Designing a minibinder for the TRIM60 B30.2/SPRY domain

This site on the B30.2/SPRY domain of human tripartite motif-containing protein 60 (TRIM60) poses a problem of mixed chemistry. Its strands and loops present leucines and aromatic rings alongside lysines and an arginine. A binder has to cover the oily surfaces while leaving the polar groups with partners or access to water.

The target sequence: FSLPPQYSGLDRIIKPFQVDVILDLNTAHPQLLVSEDRKAVRYERKKRNICYDPRRFYVCPAVLGSQRFSSGRHYWEVEVGNKPKWILGVCQDCLLRNWQDQPSVLGGFWAIGRYMKSGYVASGPKTTQLLPVVKPSKIGIFLDYELGDLSFYNMNDRSILYTFNDCFTEAVWPYFYTGTDSEPLKICSVSDSE

The starting minibinder, 89 residues long: GQKELALKILIPLAKDWIFALQVEDRLDYAKDLLEEGDIEEFIKIMKELLYAAVVYAKYQDPNFKMEDVNVDSFTEEDLKELLEAVLKQ

The predicted pose of the binder on its target:
């Protein structure tokens, strides 16, 4: 193979499946501020006065994307900047979303994140440590629902951070956890200039 | 009693990777609220975490009786003791 290691045709594989993910305000925890274009979210300690919604997170400051995936291949990118804590992935029914009335399955959550002292980790029955060579500030997320693959890429060097291989049996939504610092998570827009 | 059982179910929630990061932030928030004297919000946050622990325990063990922990009966003092105990783990 004569191609450079970082150039594996990733953009050619990914671009056809890019979706314009937006944040679902009705799921956003009361301490989260979602931008007017639904593309950015940040934590603020002051709770917002908002109506009750059974889909809303009330314990952990998280929010879902509006897109519901139950088939096909989908790609989106998230800017994490220098944030010390964040979690990105997909979830079915999240235990932490609505704890009072609904038992949630813990196996319905696939994510990687940054955890201050521990660095970068992937979810699972046992935590998997990730060791990126280049510090990621933008994460690419690729879901192949039928194959049961969810892949995370460091878009700063096009390297793979982690791949889940599982069997999706229910619909999934993009998941965003910002930590408690004030820096935002930002979903990248689909480019028109392609 | 209830407090000992509450502690036993809250500790595993705080140690599971998926929830540990998120639970740690909420426990730190609860500690800050207590130090600032915002007792009403402190109680609310701690009861929400305890509710999550009850649901998680039932998920982990179908024989767990959710009624064995009556979250609404926990006093401010009970919740302060729980926070201290969890943070020592």
């Amino acid at each position: 193979f004569s191609l450079p290691p970082q150039y594996s045709g990733l953009d050619r594989i990914i671009k056809p499946f890019q979706v314009d993910v937006i944040l679902d305000l009705n799921t956003a925890h009361p301490q989260l501020l979602v931008s007017e274009d639904r593309k950015a979210v940040r934590y603020e300690r002051k709770k917002r006065n908002i109506c009750y919604d059974p889909r809303r997170f009330y314990v952990c400051p998280a929010v879902l994307g509006s897109q519901r995936f139950s088939s096909g291949r989908h790609y989106w990118e998230v800017e994490v900047g220098n944030k010390p804590k964040w979690i990105l992935g997909v979830c079915q029914d999240c235990l932490l979303r609505n704890w009072q009335d609904q038992p949630s399955v813990l196996g319905g959550f696939w994510a990687i994140g940054r955890y201050m002292k521990s660095g970068y980790v992937a979810s699972g029955p046992k935590t998997t440590q990730l060791l990126p060579v280049v510090k990621p500030s933008k994460i690419g997320i690729f879901l192949d629902y039928e194959l049961g693959d969810l892949s995370f890429y460091n878009m700063n060097d096009r390297s793979i951070l982690y791949t889940f291989n599982d069997c999706f049996t229910e619909a999934v939504w993009p998941y965003f956890y910002t930590g408690t610092d004030s820096e935002p998570l930002k979903i990248c827009s689909v480019s028109d200039s392609e | 009693g209830q407090k000992e059982l509450a502690l036993k179910i809250l500790i595993p929630l705080a140690k599971d990777w998926i929830f540990a990061l998120q639970v740690e932030d909420r426990l730190d928030y609860a500690k800050d609220l207590l130090e600032e004297g915002d007792i009403e919000e402190f109680i609310k946050i701690m009861k929400e975490l305890l509710y999550a622990a009850v649901v998680y325990a039932k998920y982990q063990d179908p024989n767990f009786k959710m009624e064995d922990v009556n979250v609404d009966s926990f006093t401010e003092e009970d919740l302060k003791e729980l926070l201290e105990a969890v943070l020592k783990q």

All structures and binding changes here are computed predictions, not laboratory observations. Each design is made from, and compared with, the best one so far, called the parent.

The first design swaps tyrosine 29 to glutamine and leucine 33 to valine, both in the binder's second helix. The tyrosine hydrogen-bonds to target Gln31 and rests against Arg45, which the leucine only grazes. The pair is predicted to diminish binding, and no reliable bound arrangement emerges. Lost ring packing may be responsible, but the two effects cannot be separated here.

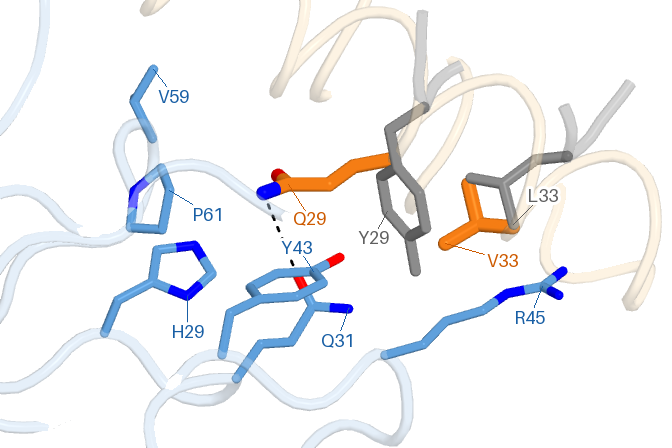
Tyrosine 29 to glutamine and leucine 33 to valine, with old side chains gray, new ones orange, and target residues including Gln31 and Arg45 blue. Here and below, any dashes link polar atoms that lie close in one sampled model; the text follows the consensus of the predictions, so the two can differ.

Next come tryptophan 17 to proline, in a binder loop, and aspartate 25 to glycine, in helix 2. The tryptophan lies against target Val121, Ser123 and Thr127, while the aspartate forms a salt bridge with target Lys85 and a hydrogen bond to Tyr177. Predicted binding diminishes sharply, leaving the binder's placement uncertain. Glycine cannot make those polar links and tends to loosen helices, though either swap could contribute.

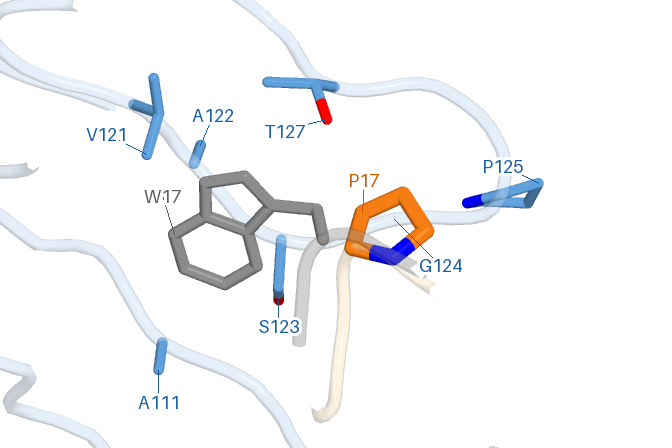
Tryptophan 17 to proline, laid onto the parent's pose near target Val121, Ser123 and Thr127.

Swapping tryptophan 17 to asparagine alters the same loop contacts. Binding is predicted to stay about level. Asparagine only brushes target Thr127, but new packing elsewhere, including binder Ile18 against target Ile87, may compensate.

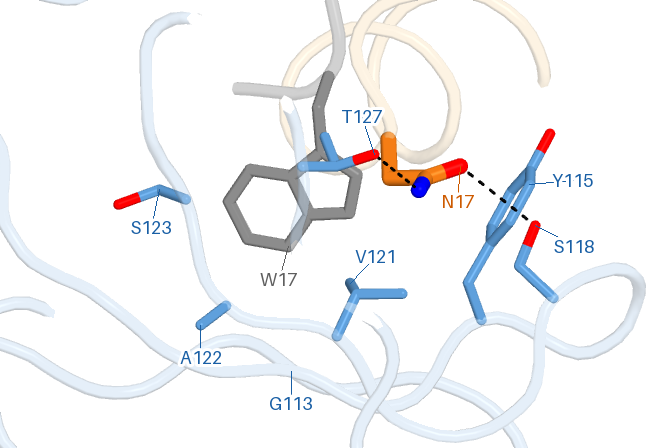
Tryptophan 17 to asparagine, beside target Val121, Ser123 and Thr127.

In helix 2, glutamate 24 to aspartate shortens a side chain that touches and hydrogen-bonds to target Tyr115. The prediction is essentially unchanged. Aspartate keeps the charge and the hydrogen bond, so the extra length seems dispensable.

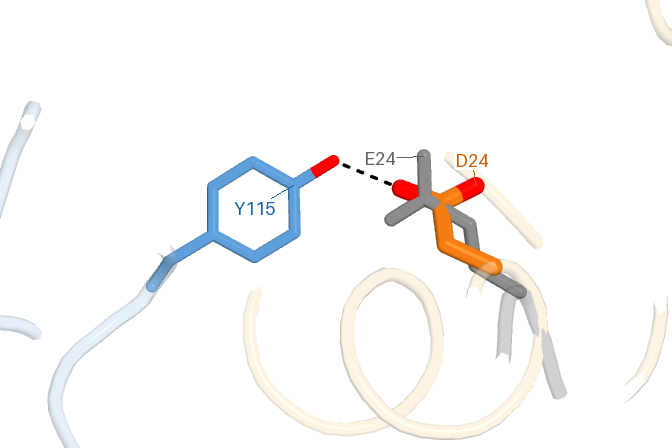
Glutamate 24 to aspartate, beside target Tyr115.

In helix 3, tyrosine 59 to phenylalanine removes a hydroxyl that bonds to the backbone of target Leu106. This has little effect on predicted binding. The ring still sits against that leucine, suggesting that the hydroxyl adds little.

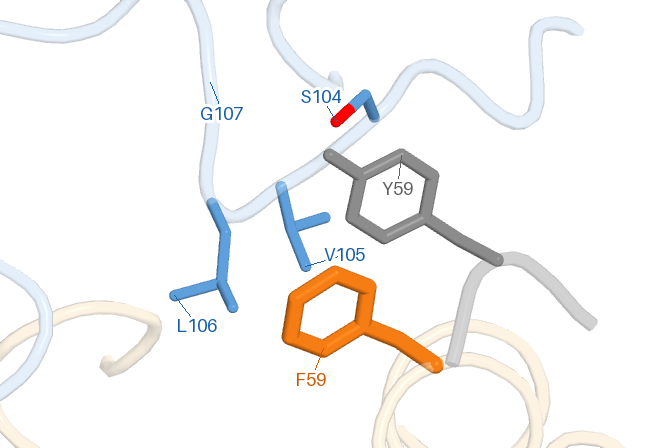
Tyrosine 59 to phenylalanine, near target Val105 and Leu106.

Alanine 20 to methionine enlarges a helix 2 residue with no consistent target contact. The swap is predicted to diminish binding. No dependable model of the complex results, so crowding by the longer side chain is only a guess.

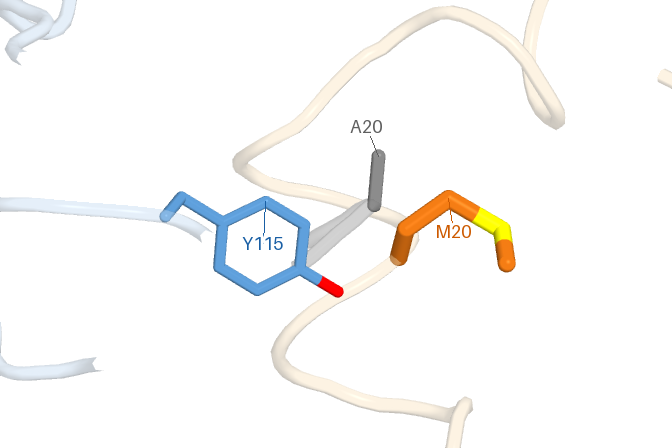
Alanine 20 to methionine, shown with target Tyr115.

Glutamate 48 to aspartate shortens a helix 3 residue that lies against target Val59. It is predicted to boost binding, and this design becomes the parent. Aspartate keeps that contact, while binder Trp17 reaches target Pro103 and binder Arg26 trades its hydrogen bond to the target's Val59 backbone for one to Tyr43. The shorter acid may let its neighbours settle more favorably.

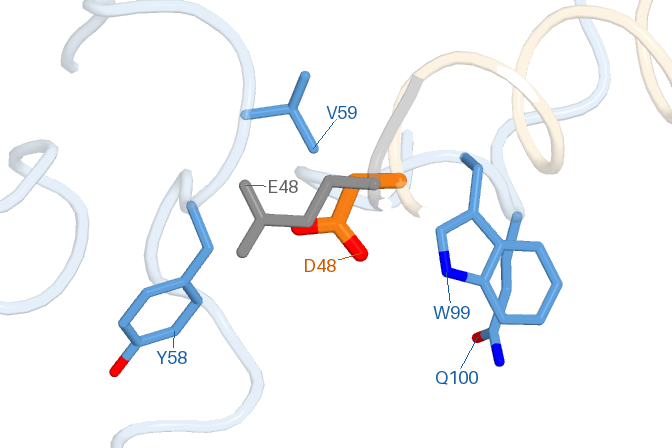
Glutamate 48 to aspartate, near target Val59 and Trp99.

The next swap, glutamate 24 to methionine, replaces an acid that has no steady target partner in this parent. Modelled binding diminishes. Methionine merely skims target Tyr115, and the binder's recent contacts with target Pro103 and Tyr43 disappear, perhaps costing more than it gains.

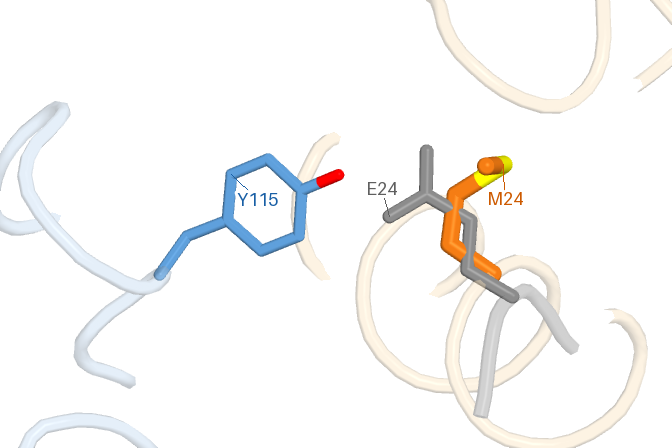
Glutamate 24 to methionine, beside target Tyr115.

Another design combines isoleucine 18 to methionine, in the loop, with glutamate 41 to tyrosine, in helix 3. The isoleucine touches target Phe109 and Ser123, and the glutamate pairs with target Lys47. Together the swaps are predicted to diminish binding. The binder shifts, setting methionine against target Leu106, Gly107 and Phe109, and tyrosine against Lys47. The lost salt bridge is a plausible cost, although neither swap is tested alone.

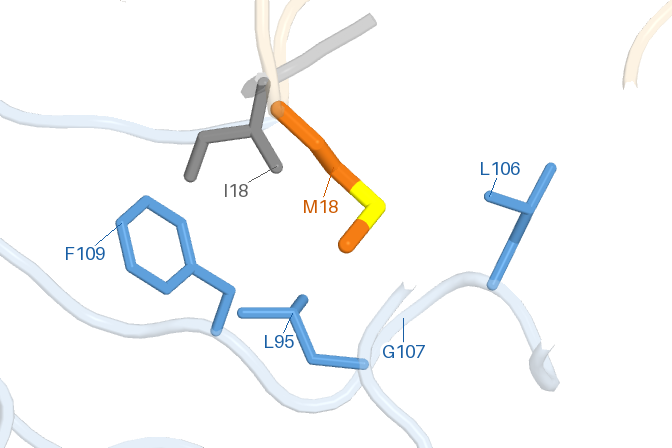
Isoleucine 18 to methionine near target Leu106 and Phe109, with the parent laid onto the new pose.

Tyrosine 51 to isoleucine changes a helix 3 residue that makes no lasting contact with the target. Binding is predicted to diminish. Isoleucine finds no partner either, and binder Trp17 leaves target Pro103. Local contacts do not explain the result, though a beta-branched side chain may suit the helix less well.

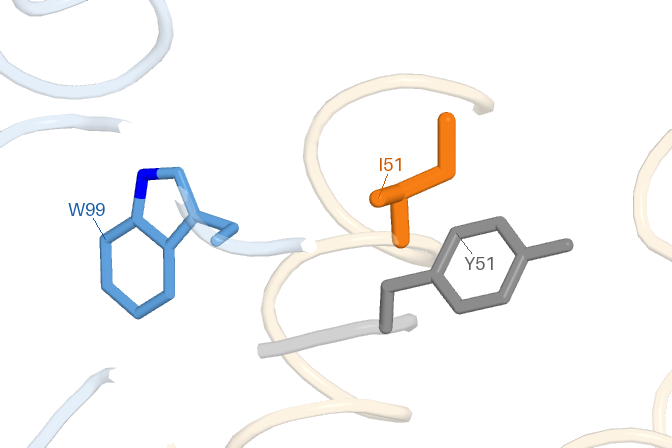
Tyrosine 51 to isoleucine, shown with target Trp99.

Tyrosine 29 to glutamine now appears alone, replacing the ring that meets target Gln31 and Arg45. It is predicted to diminish binding greatly, and the binder cannot be placed with confidence. Glutamine can also form hydrogen bonds, so what is missing is probably the ring's reach and flat surface.

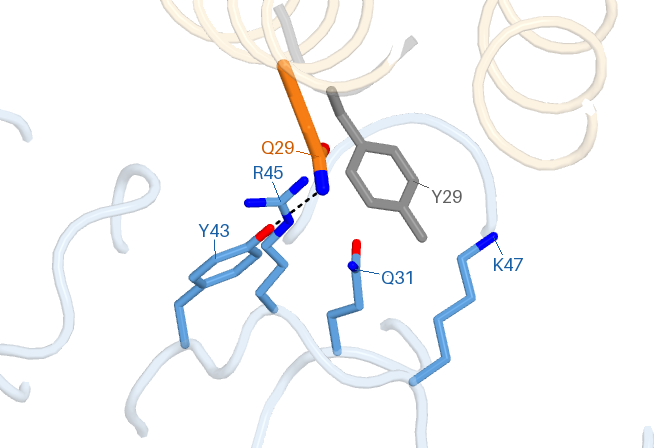
Tyrosine 29 to glutamine, near target Gln31, Tyr43 and Arg45.

Tryptophan 17 to alanine trims the loop residue that currently leans on target Pro103. Predicted binding diminishes steeply, with no trustworthy pose. Lost packing may contribute, but size alone is a poor explanation, since asparagine is tolerated in the starting design.

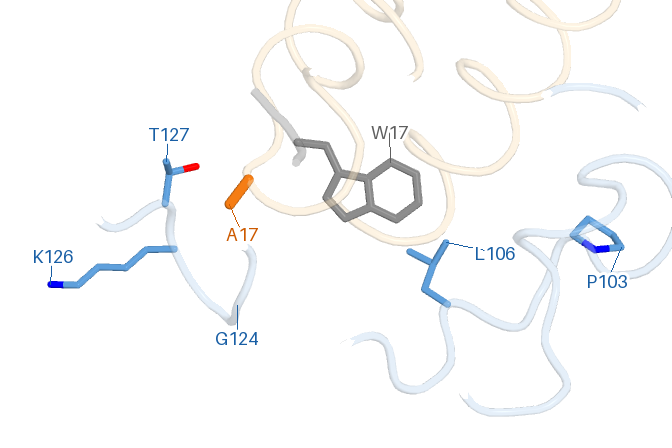
Tryptophan 17 to alanine, near target Pro103, Leu106 and Thr127.

The following design pairs isoleucine 18 to arginine with glutamate 24 to methionine. The isoleucine contacts target Phe109 and Ser123, while the glutamate lacks a regular partner. The combination is predicted to boost binding greatly, and both swaps pass into the new parent. The binder shifts: Arg18 lies along target Leu106 and Phe109, Met24 grazes target Tyr115, and Trp17 moves onto target Gly108, Phe109 and Gly124. Because the methionine alone is unfavorable on the same parent, arginine probably drives the gain, though the two may cooperate. Its long stem can cover nonpolar surface while its charged tip stays hydrated.

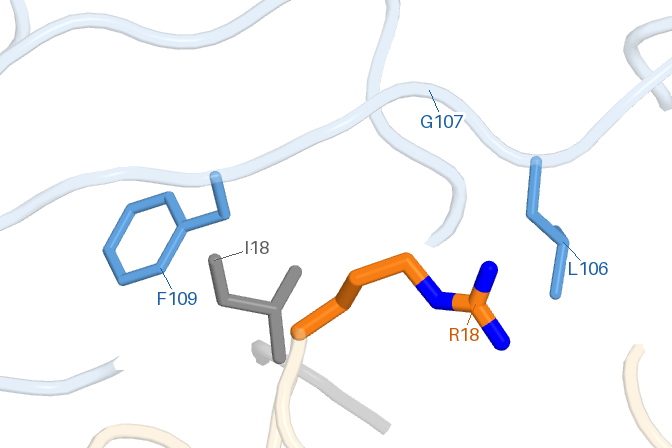
Isoleucine 18 to arginine near target Leu106, Gly107 and Phe109, with the old binder laid onto the new pose.

Leucine 33 to tyrosine puts a ring where helix 2 lightly touches target Arg45. This is predicted to diminish binding severely. Tyrosine makes only glancing contact with target Gln31, Tyr43 and Arg45, while binder Tyr29 and Glu41 lose their hydrogen bonds to that patch. The added bulk seems to disturb a polar network.

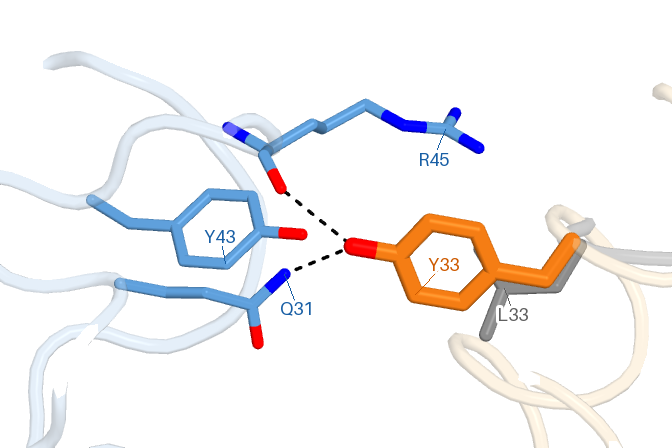
Leucine 33 to tyrosine near target Gln31, Tyr43 and Arg45, with the parent laid onto the new pose.

Two aromatic swaps follow, phenylalanine 19 to tyrosine and tyrosine 29 to phenylalanine. The loop phenylalanine nestles against target Cys94, Leu95, Leu96 and Leu106, and the helix tyrosine bonds to target Arg45 and touches Thr180. Predicted binding holds about steady, and the parent stays. Binder Tyr19 loses target Leu106, while binder Phe29 meets target Tyr43, Arg45 and Thr180. Keeping both rings may suffice, or opposing effects may cancel.

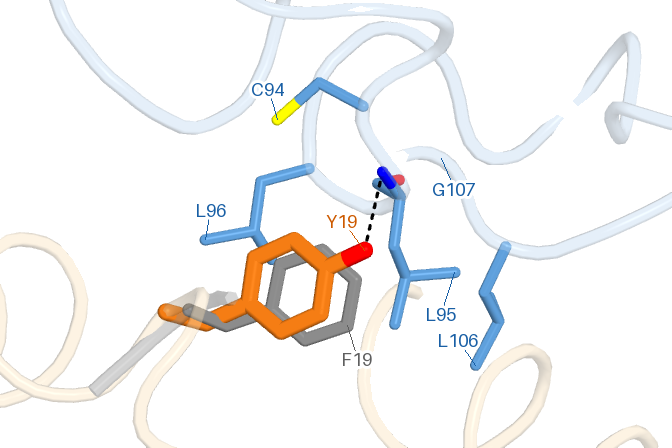
Phenylalanine 19 to tyrosine, near target Cys94, Leu95, Leu96 and Leu106.

Tryptophan 17 to proline returns as a single swap, with the tryptophan now against target Gly108, Phe109, Gly124 and Pro125. The change is predicted to boost binding and is carried forward. Proline touches target Pro125 and Lys126, and its backbone hydrogen-bonds to target Ser123. Its rigid ring may hold the loop in a suitable shape. This casts suspicion on the glycine in the earlier pairing, although that design has a different parent.

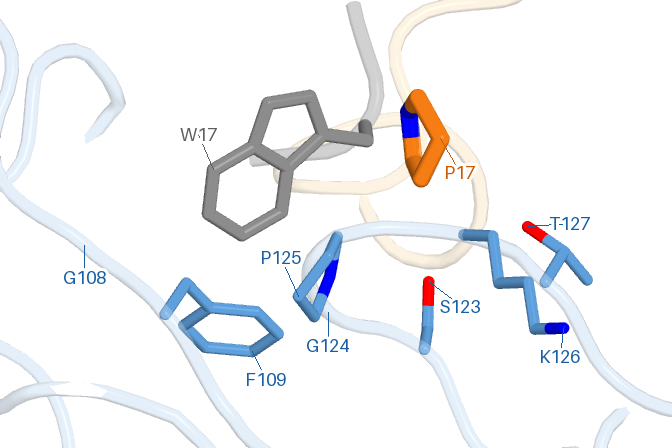
Tryptophan 17 to proline, near target Ser123, Pro125 and Lys126.

Arginine 26 to glutamate reverses a charge in helix 2. The arginine hydrogen-bonds to the backbone of target Val59 and lies over Cys60 and Pro61. Binding is predicted to diminish drastically. The binder adopts a different pose, with glutamate paired to target Lys85. Glutamate cannot donate a hydrogen bond as arginine does, and the new salt bridge apparently fails to compensate.

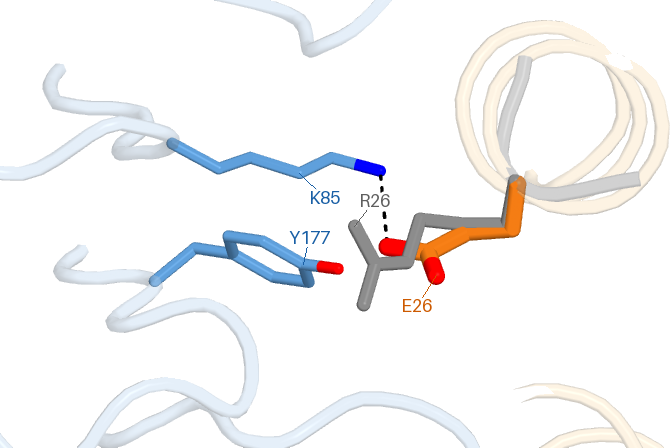
Arginine 26 to glutamate near target Lys85 and Tyr177, with the parent laid onto the new pose.

Tyrosine 51 to valine replaces a ring that in this parent rests on target Trp99. The swap diminishes predicted binding. Valine still reaches that tryptophan, but binder Asp48 loses target Val59. As with isoleucine, a smaller, beta-branched residue may support helix 3 less well.

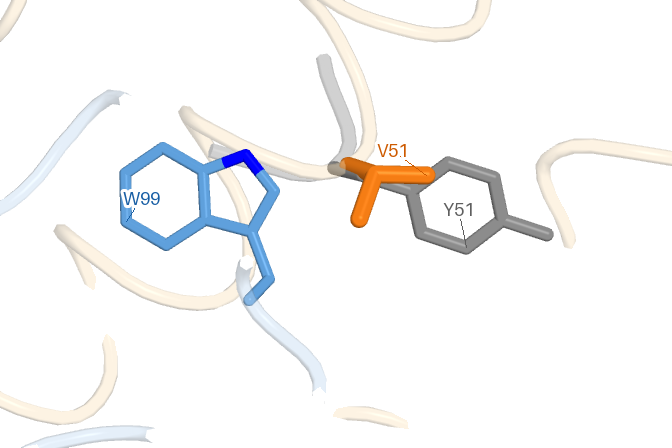
Tyrosine 51 to valine, beside target Trp99.

The best design overall carries tryptophan 17 to proline, isoleucine 18 to arginine, glutamate 24 to methionine and glutamate 48 to aspartate. Together they are predicted to boost binding far beyond the start, with a confidently modelled interface.

Its sequence: GQKELALKILIPLAKDPRFALQVMDRLDYAKDLLEEGDIEEFIKIMKDLLYAAVVYAKYQDPNFKMEDVNVDSFTEEDLKELLEAVLKQ

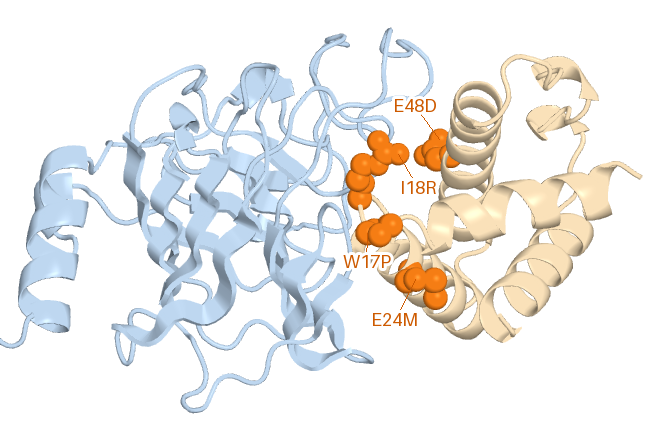
The whole final complex, with the target pale blue, the binder pale orange and side chains that differ from the start as orange spheres.

The predictions favor a binder loop with proline at 17 beside target Ser123 and Pro125, arginine at 18 along target Leu106 and Phe109, and an aromatic ring at 19 against target Leu95 and Leu96. The preference at 17 may depend on the surrounding pose.

In helix 2, the favored design sets Leu21 and Gln22 against target Ile87, Asp25 against target Lys85 and Tyr177, and the hydrogen-bond donor Arg26 at the target's Val59 backbone. Position 29 appears to need an aromatic ring near target Arg45. Methionine at 24 shows no benefit of its own. In helix 3, the predictions favor a short acid at 48 and tyrosine at 51, both near target Trp99, and accept either tyrosine or phenylalanine at 59 against target Leu106.

They argue against enlarging binder position 20, reversing the charge at 26, removing the ring at 29, adding one at 33, or placing alanine at 17 or a beta-branched residue at 51. Positions with little direct contact also deserve care, since swaps there can diminish predicted binding too.